User: The target is a Bacillaceae anti-anti-sigma factor: MGLFKILYLKEDITLKNAHELKRKITRLVNGNSTYIILNMEKVGYINGLGLEIIIQSSIIARKKNKEIVITNIGSSLRESFHTTKLSTFIKWFDSDREAIAYCQQNNS

The starting antibody Fv, numbered sequentially along each chain, is: VH: QVQLQQPGAELVKPGASVKLSCKASGYRFTQYDINWVKQRPGQGLEWIGNIITYNGKANYNERFKSKATLTVDTSSSTAYMQLSSLTSDDSAVYYCARDDDYGRGMAYWGQGTLVTVSA VL: EIVMTQAAPSVPVTPGESVSISCRSSKSIKPLYLFILLYWFLQRPGQSPQLLIYRASNRASGVPDRFSGSGSGTAFTLRISRVEAEDVGVYYCLQDGTTPYTFGAGTKLELK

A model of the two together, with the target as the first chain:
Amino acid sequence: MGLFKILYLKEDITLKNAHELKRKITRLVNGNSTYIILNMEKVGYINGLGLEIIIQSSIIARKKNKEIVITNIGSSLRESFHTTKLSTFIKWFDSDREAIAYCQQNNS
Amino acid sequence: QVQLQQPGAELVKPGASVKLSCKASGYRFTQYDINWVKQRPGQGLEWIGNIITYNGKANYNERFKSKATLTVDTSSSTAYMQLSSLTSDDSAVYYCARDDDYGRGMAYWGQGTLVTVSA
Amino acid sequence: EIVMTQAAPSVPVTPGESVSISCRSSKSIKPLYLFILLYWFLQRPGQSPQLLIYRASNRASGVPDRFSGSGSGTAFTLRISRVEAEDVGVYYCLQDGTTPYTFGAGTKLELK
């Protein structure tokens, strides 16, 4: 089982692509990695369904002794992660490097 | 292993200010908000506000906005609350509490600091 | 501001008895991401508050299964089956879905 896998979210999350996001995350949660890193560098907007998918998936991952974390939150989203309370469900980091270090420290 | 350490008591005079500390250990300090809660003797709990430890931005209960100032020092993993223009109404226990992951809310509490305002 | 009302300031109880503690909100506690951000705390004499129930119905780590939470909208209940002496203290509900976060005034559980 590998330690982590990074999913690079390539665009804003809207109703048009929310099901694809859920499918990709579900595949990783059911896969061989203990940690799933969601890189959000290219995401400037995420709708309520997208937030719900990410948060519900993190709960599912936790039940499987896995963890979803978020990286590279752009300035346009950063404050909203606190106001939407996403920050109270999922750990977040400024960079993939920081997230990987977290995964390595917590797996030992 | 998560700990929030607060001094046990502060005795202060009316009109003065006091700065209460909440020293965190056992976790990555900038990952979690710190809440501050007031409890007057024999009374219930009141949320004063919280602070985003990552960037120092505070959100206040309007009732406390002119009374309390929340700050952090990330290099020492310490959150602070300054209470200004103290009166007897400010005599209370003040708790710091940390949110937890997965929407679990305030799972970790300091032991509280008893502030006594008397001449 | 959402006002949280615990109508009973105290509830006398005999050990082994089951009891329910009520909390009502002045506005509906709307789900966030399908979760109701409603919590129950126990404060024993001389101690800091202890989280018992999170997201309306989930027991916190180390909390015995005789504690359960339920409710939605404006009405919430903490149920304690087979009350023990260690359960004595003041119970507070809290909502943290809307700022300012607001506690109920507390319900004191007392042994008869």

Expert: Every structure and binding outcome here comes from computation, not experiment.

User: What does heavy-chain R28L/D33G do?

Expert: Predicted affinity is much lower. In the parent, these CDR-H1 residues meet the target lightly: R28 rests against its F93 and D33 grazes its H82. Both charges disappear, and the model cannot place the mutant reliably, so neither mutation can be singled out.

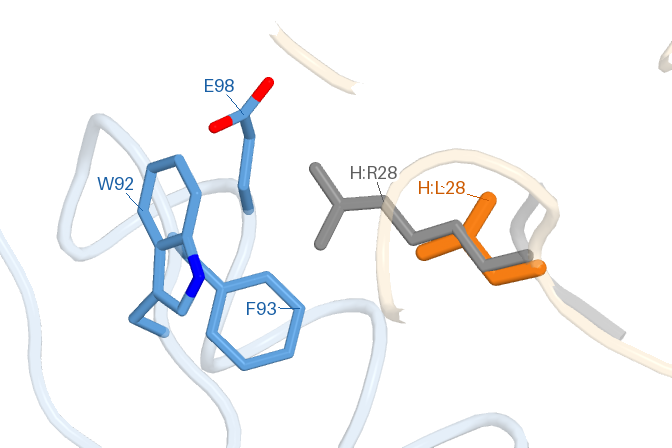
Heavy-chain R28L is overlaid on the parent's pose near target W92, F93 and E98, with the old side chain gray, the new one orange and target residues blue. Each close-up shows one of several predicted models, with close polar atoms joined by dashes; the text follows the consensus of the predictions, so the two can differ.

User: What about light-chain Y33F?

Expert: This is expected to be a far weaker binder. Y33, in CDR-L1, lies against target L51, E52, I55 and T84 and hydrogen-bonds to the T84 backbone. Phenylalanine keeps the ring but yields no dependable pose, suggesting that the hydroxyl anchors the loop.

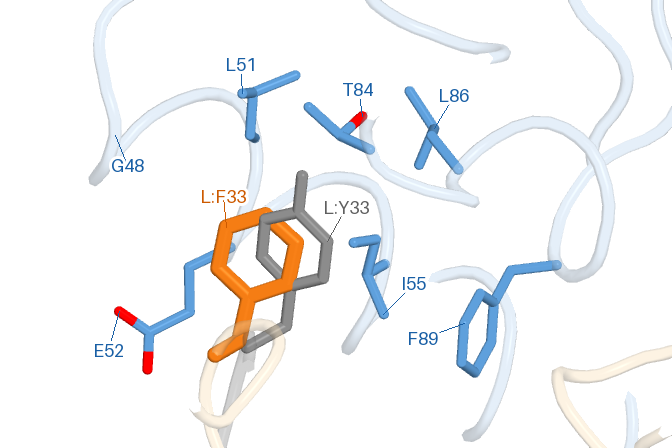
Light-chain Y33F is shown with target L51, E52, I55 and T84.

User: And heavy-chain D33I/Y102F with light-chain L34I?

Expert: The predicted effect is strongly negative. In the parent, heavy-chain Y102 of CDR-H3 nestles against target S58, I59 and R62, while its backbone bonds to that of T88 and F89. Heavy-chain D33 skims target H82, and light-chain L34 touches target E52. The mutant's placement is uncertain, and any of the mutations could be responsible.

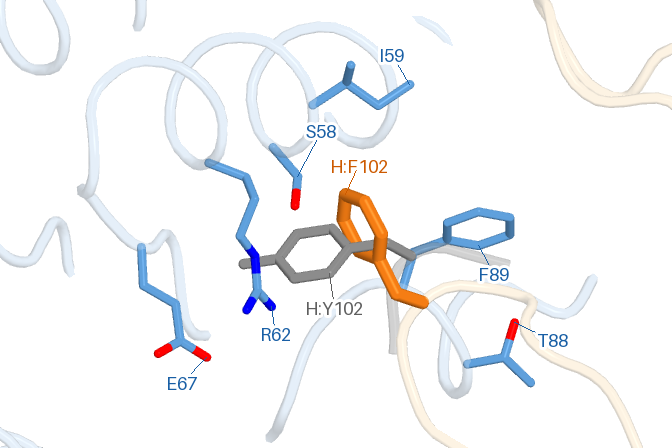
Heavy-chain Y102F is shown with target S58, I59, R62, T88 and F89.

User: What happens with light-chain L34V alone?

Expert: Predicted affinity falls sharply. The parent's leucine only leans on target E52, which hardly explains why no convincing complex emerges. Valine branches close to the backbone and may distort CDR-L1.

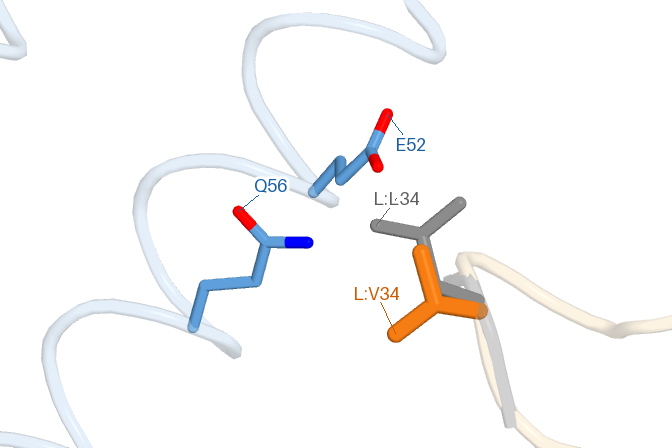
Light-chain L34V is shown with target E52 and Q56.

User: How does heavy-chain Y32A/D100N fare?

Expert: It is expected to be a much weaker binder, with no settled pose. Y32 hydrogen-bonds to target K91, which an alanine side chain cannot do, while D100 only brushes target T88. The lost bond is a plausible cause, but neutralizing D100 could also matter.

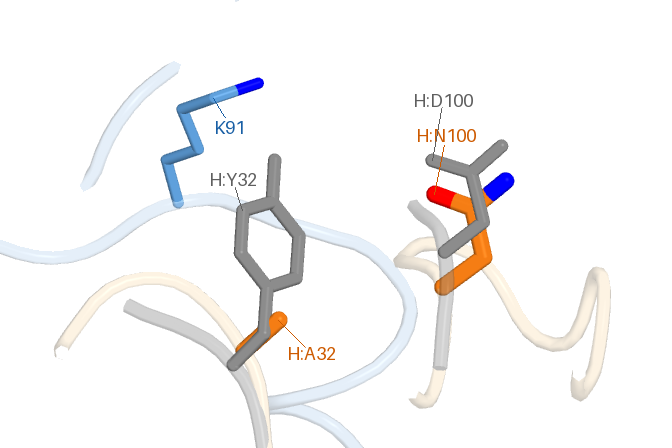
Heavy-chain Y32A/D100N is overlaid on the parent's pose near target K91.

User: And heavy-chain Y54K/G103A?

Expert: The predicted effect is heavily negative. Y54, in CDR-H2, sits against target R78 and W92 and hydrogen-bonds to R78. G103 makes a backbone bond with target T88. Replacing a ring with a positive charge beside R78 may be unfavorable, but the mutant's pose is unreliable and the mutations cannot be separated.

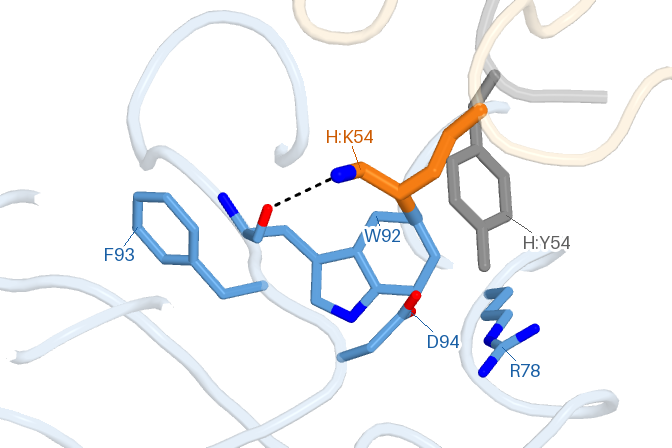
Heavy-chain Y54K is shown with target R78 and W92.

User: What does light-chain L32R/F35W do?

Expert: Predicted affinity is far lower. L32 rests on target K85, and F35 fits against target Q56, I59 and F89. Arginine could repel K85, or tryptophan could crowd the patch, though without a trustworthy pose both are conjecture.

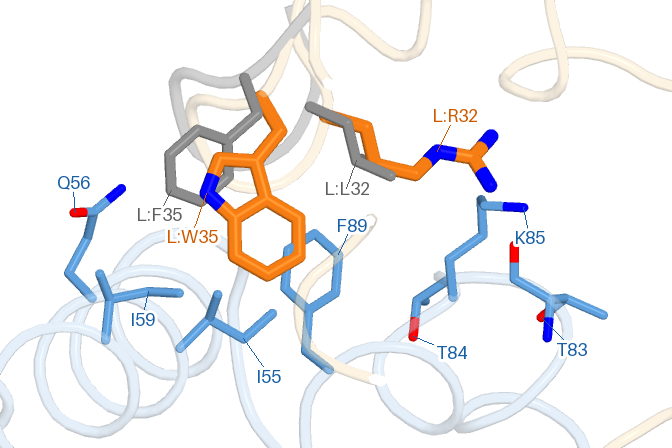
Light-chain L32R/F35W is overlaid on the parent's pose near target Q56, I59, K85 and F89.

User: What about heavy-chain D99P with light-chain I36T?

Expert: This is expected to be a stronger binder, and it becomes the parent. Heavy-chain D99 hardly reaches target T88, whereas proline packs against it and may stiffen CDR-H3. Light-chain residue 36 has no consistent target contact before or after. Elsewhere, heavy-chain R28 picks up target W92 and heavy-chain Y102 leaves target S58. The gain belongs to the pair.

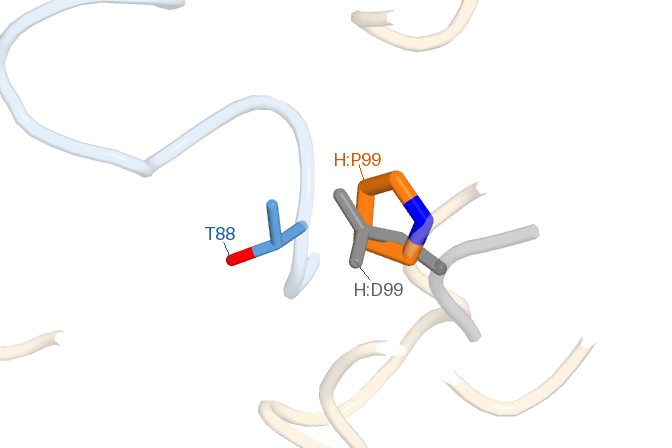
Heavy-chain D99P is shown with target T88.

User: And heavy-chain D100E/R104K with light-chain L34G?

Expert: The predicted effect is positive, so all three carry into the new parent. Heavy-chain E100 still only grazes target T88, and heavy-chain K104 keeps a like charge near target R62. Light-chain G34 gives up packing on target E52, just skimming it and Q56.

Heavy-chain Y32 bonds to target K91 and heavy-chain Y102 returns to target S58, while heavy-chain R28 leaves target W92 and light-chain Y33 loses a hydrogen bond to target T84. These exchanges do not clearly explain the gain. Glycine may let CDR-L1 bend in a way valine does not.

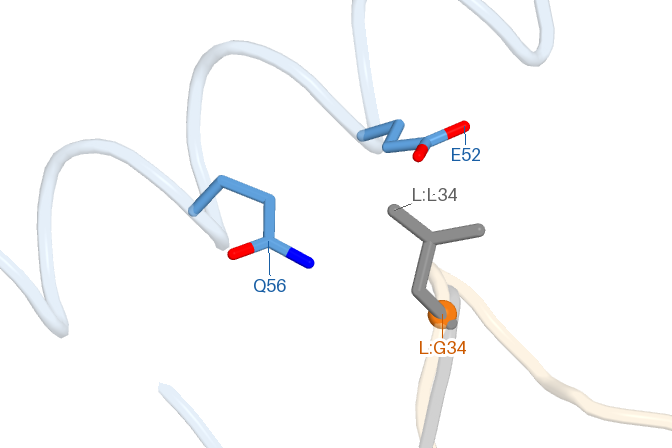
Light-chain L34G is shown with target E52 and Q56.

User: How does heavy-chain Y54W with light-chain L32I/Y54H fare?

Expert: Predicted affinity is lower. At heavy-chain 54, tryptophan keeps target R78 and W92 and packs against E79, but loses tyrosine's contact with H82 and its bond to the E79 backbone. Heavy-chain K57 also loses its salt bridge to target E79, so the larger ring may disturb CDR-H2. Light-chain I32 still touches target K85, and light-chain 54, in the framework, has no stable target contact either way. None of the mutations is isolated.

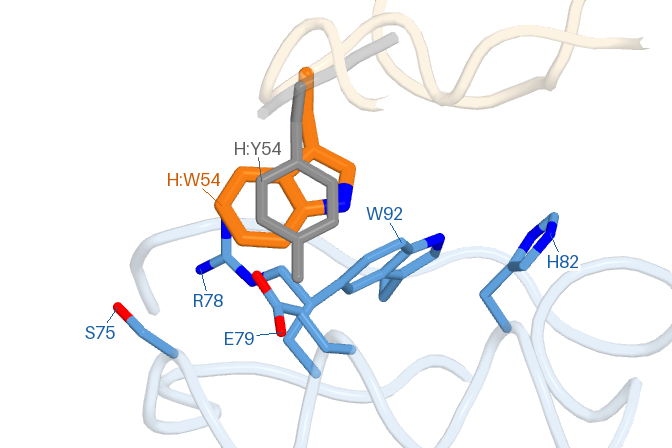
Heavy-chain Y54W is shown with target R78, E79, H82 and W92.

User: And heavy-chain Y54F?

Expert: Predicted affinity is essentially unchanged, and the parent stays. Phenylalanine lies against target R78, E79 and H82, without the W92 contact or the bond to the E79 backbone. Heavy-chain N55 gains a hydrogen bond to target E79, perhaps compensating. This hydroxyl appears dispensable.

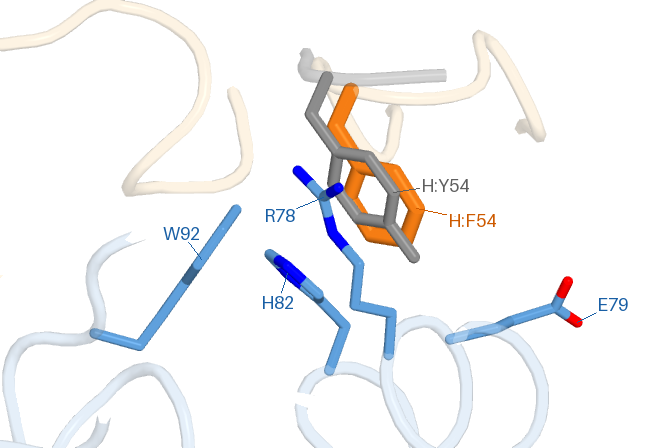
Heavy-chain Y54F is shown with target R78, E79, H82 and W92.

User: What about heavy-chain G103L with light-chain L32W/Y33R?

Expert: This is expected to be a far weaker binder. Heavy-chain L103 packs against target K85, T88 and F89 but loses glycine's backbone bond to T88. Light-chain W32 spreads from target K85 onto I55, T84 and F89 and bonds to the T84 backbone. Light-chain R33 forms a salt bridge with target E52 and keeps I55, but abandons tyrosine's contacts with L51, Q56 and T84. Heavy-chain Y102 also slips off target S58 and I59. The new contacts apparently cannot replace the old anchors, though the blame cannot be divided.

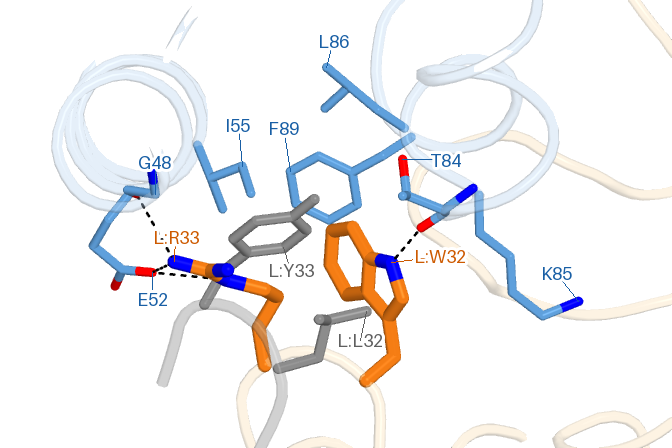
Light-chain L32W/Y33R is shown with target E52, I55, T84, K85 and F89.

User: What does heavy-chain G103R do?

Expert: Predicted affinity is higher, making this the parent. Arginine keeps the backbone bond to target T88, adds a further hydrogen bond to it, and packs against T88 and F89. Its long stem and polar tip seem to suit this mixed surface, outweighing losses elsewhere, such as heavy-chain P99's contact with target T88.

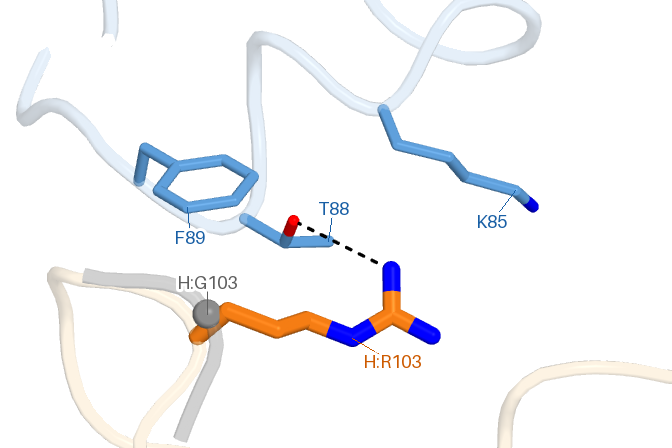
Heavy-chain G103R is shown with target K85, T88 and F89.

User: And heavy-chain Q31S?

Expert: The predicted effect is strongly negative. Q31, in CDR-H1, lies along target K91 and W92 and hydrogen-bonds to the W92 backbone. Serine, probably too short, only brushes W92. Heavy-chain R28 gains a salt bridge with target D94, but heavy-chain Y102 loses target I59 and light-chain Y33 loses target E52.

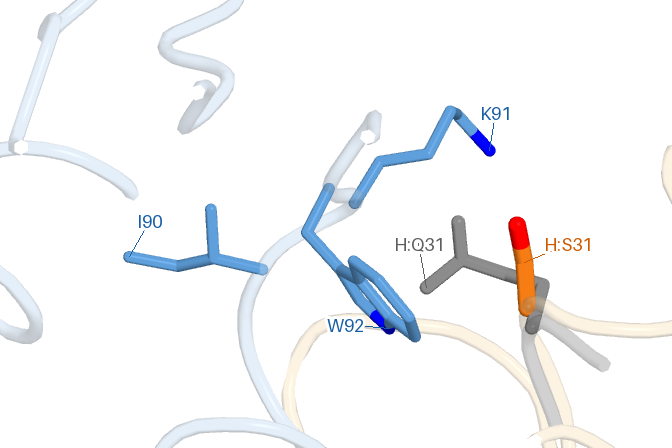
Heavy-chain Q31S is shown with target I90, K91 and W92.

User: What about heavy-chain Q31V?

Expert: It is expected to be a much weaker binder, with no reliable placement. Valine lacks both glutamine's reach along target K91 and W92 and its hydrogen-bonding amide. Together with serine, this suggests that the position needs a long polar side chain.

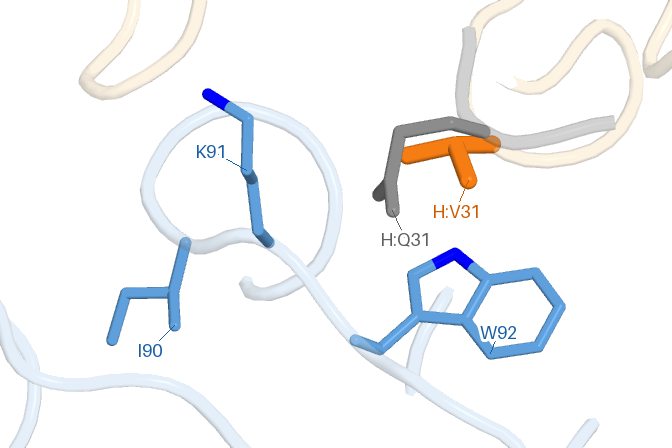
Heavy-chain Q31V is overlaid on the parent's pose near target I90, K91 and W92.

User: Which design is best overall?

Expert: The one carrying heavy-chain D99P/D100E/G103R/R104K and light-chain L34G/I36T. Its interface is confidently modelled, and its predicted affinity is far higher than the starting design's.

Its sequence is: VH: QVQLQQPGAELVKPGASVKLSCKASGYRFTQYDINWVKQRPGQGLEWIGNIITYNGKANYNERFKSKATLTVDTSSSTAYMQLSSLTSDDSAVYYCARPEDYRKGMAYWGQGTLVTVSA VL: EIVMTQAAPSVPVTPGESVSISCRSSKSIKPLYGFTLLYWFLQRPGQSPQLLIYRASNRASGVPDRFSGSGSGTAFTLRISRVEAEDVGVYYCLQDGTTPYTFGAGTKLELK

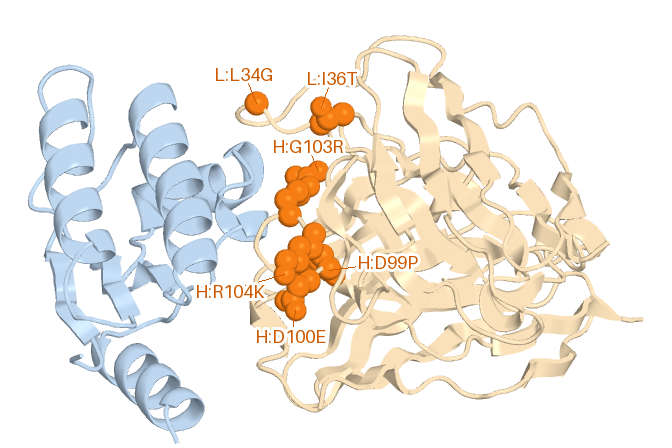
The final complex shows the target in pale blue, the binder in pale orange and side chains that differ from the start as orange spheres.

User: What does this target want from a binder?

Expert: On the heavy chain, the predictions favor Y102 and R103 pairing their backbones with the target's T88 and F89 loop, with arginine adding packing and a hydrogen bond. They favor glutamine at 31 to reach target W92, and either tyrosine or phenylalanine at 54 beside target R78. Heavy-chain Y32 and D101 hold target K91 by a hydrogen bond and a salt bridge, though neither is tested alone.

On the light chain, they favor tyrosine at 33, its ring against target L51 and I55 and its hydroxyl apparently on the T84 backbone. The best design also keeps nonpolar light-chain L32 and F35 around target F89. Heavy-chain P99, E100 and K104 and light-chain G34 and T36 are supported only in combination.

The predictions argue against shortening heavy-chain Q31, removing the light-chain Y33 hydroxyl, placing valine at light-chain 34, and trading established hydrogen bonds for extra bulk.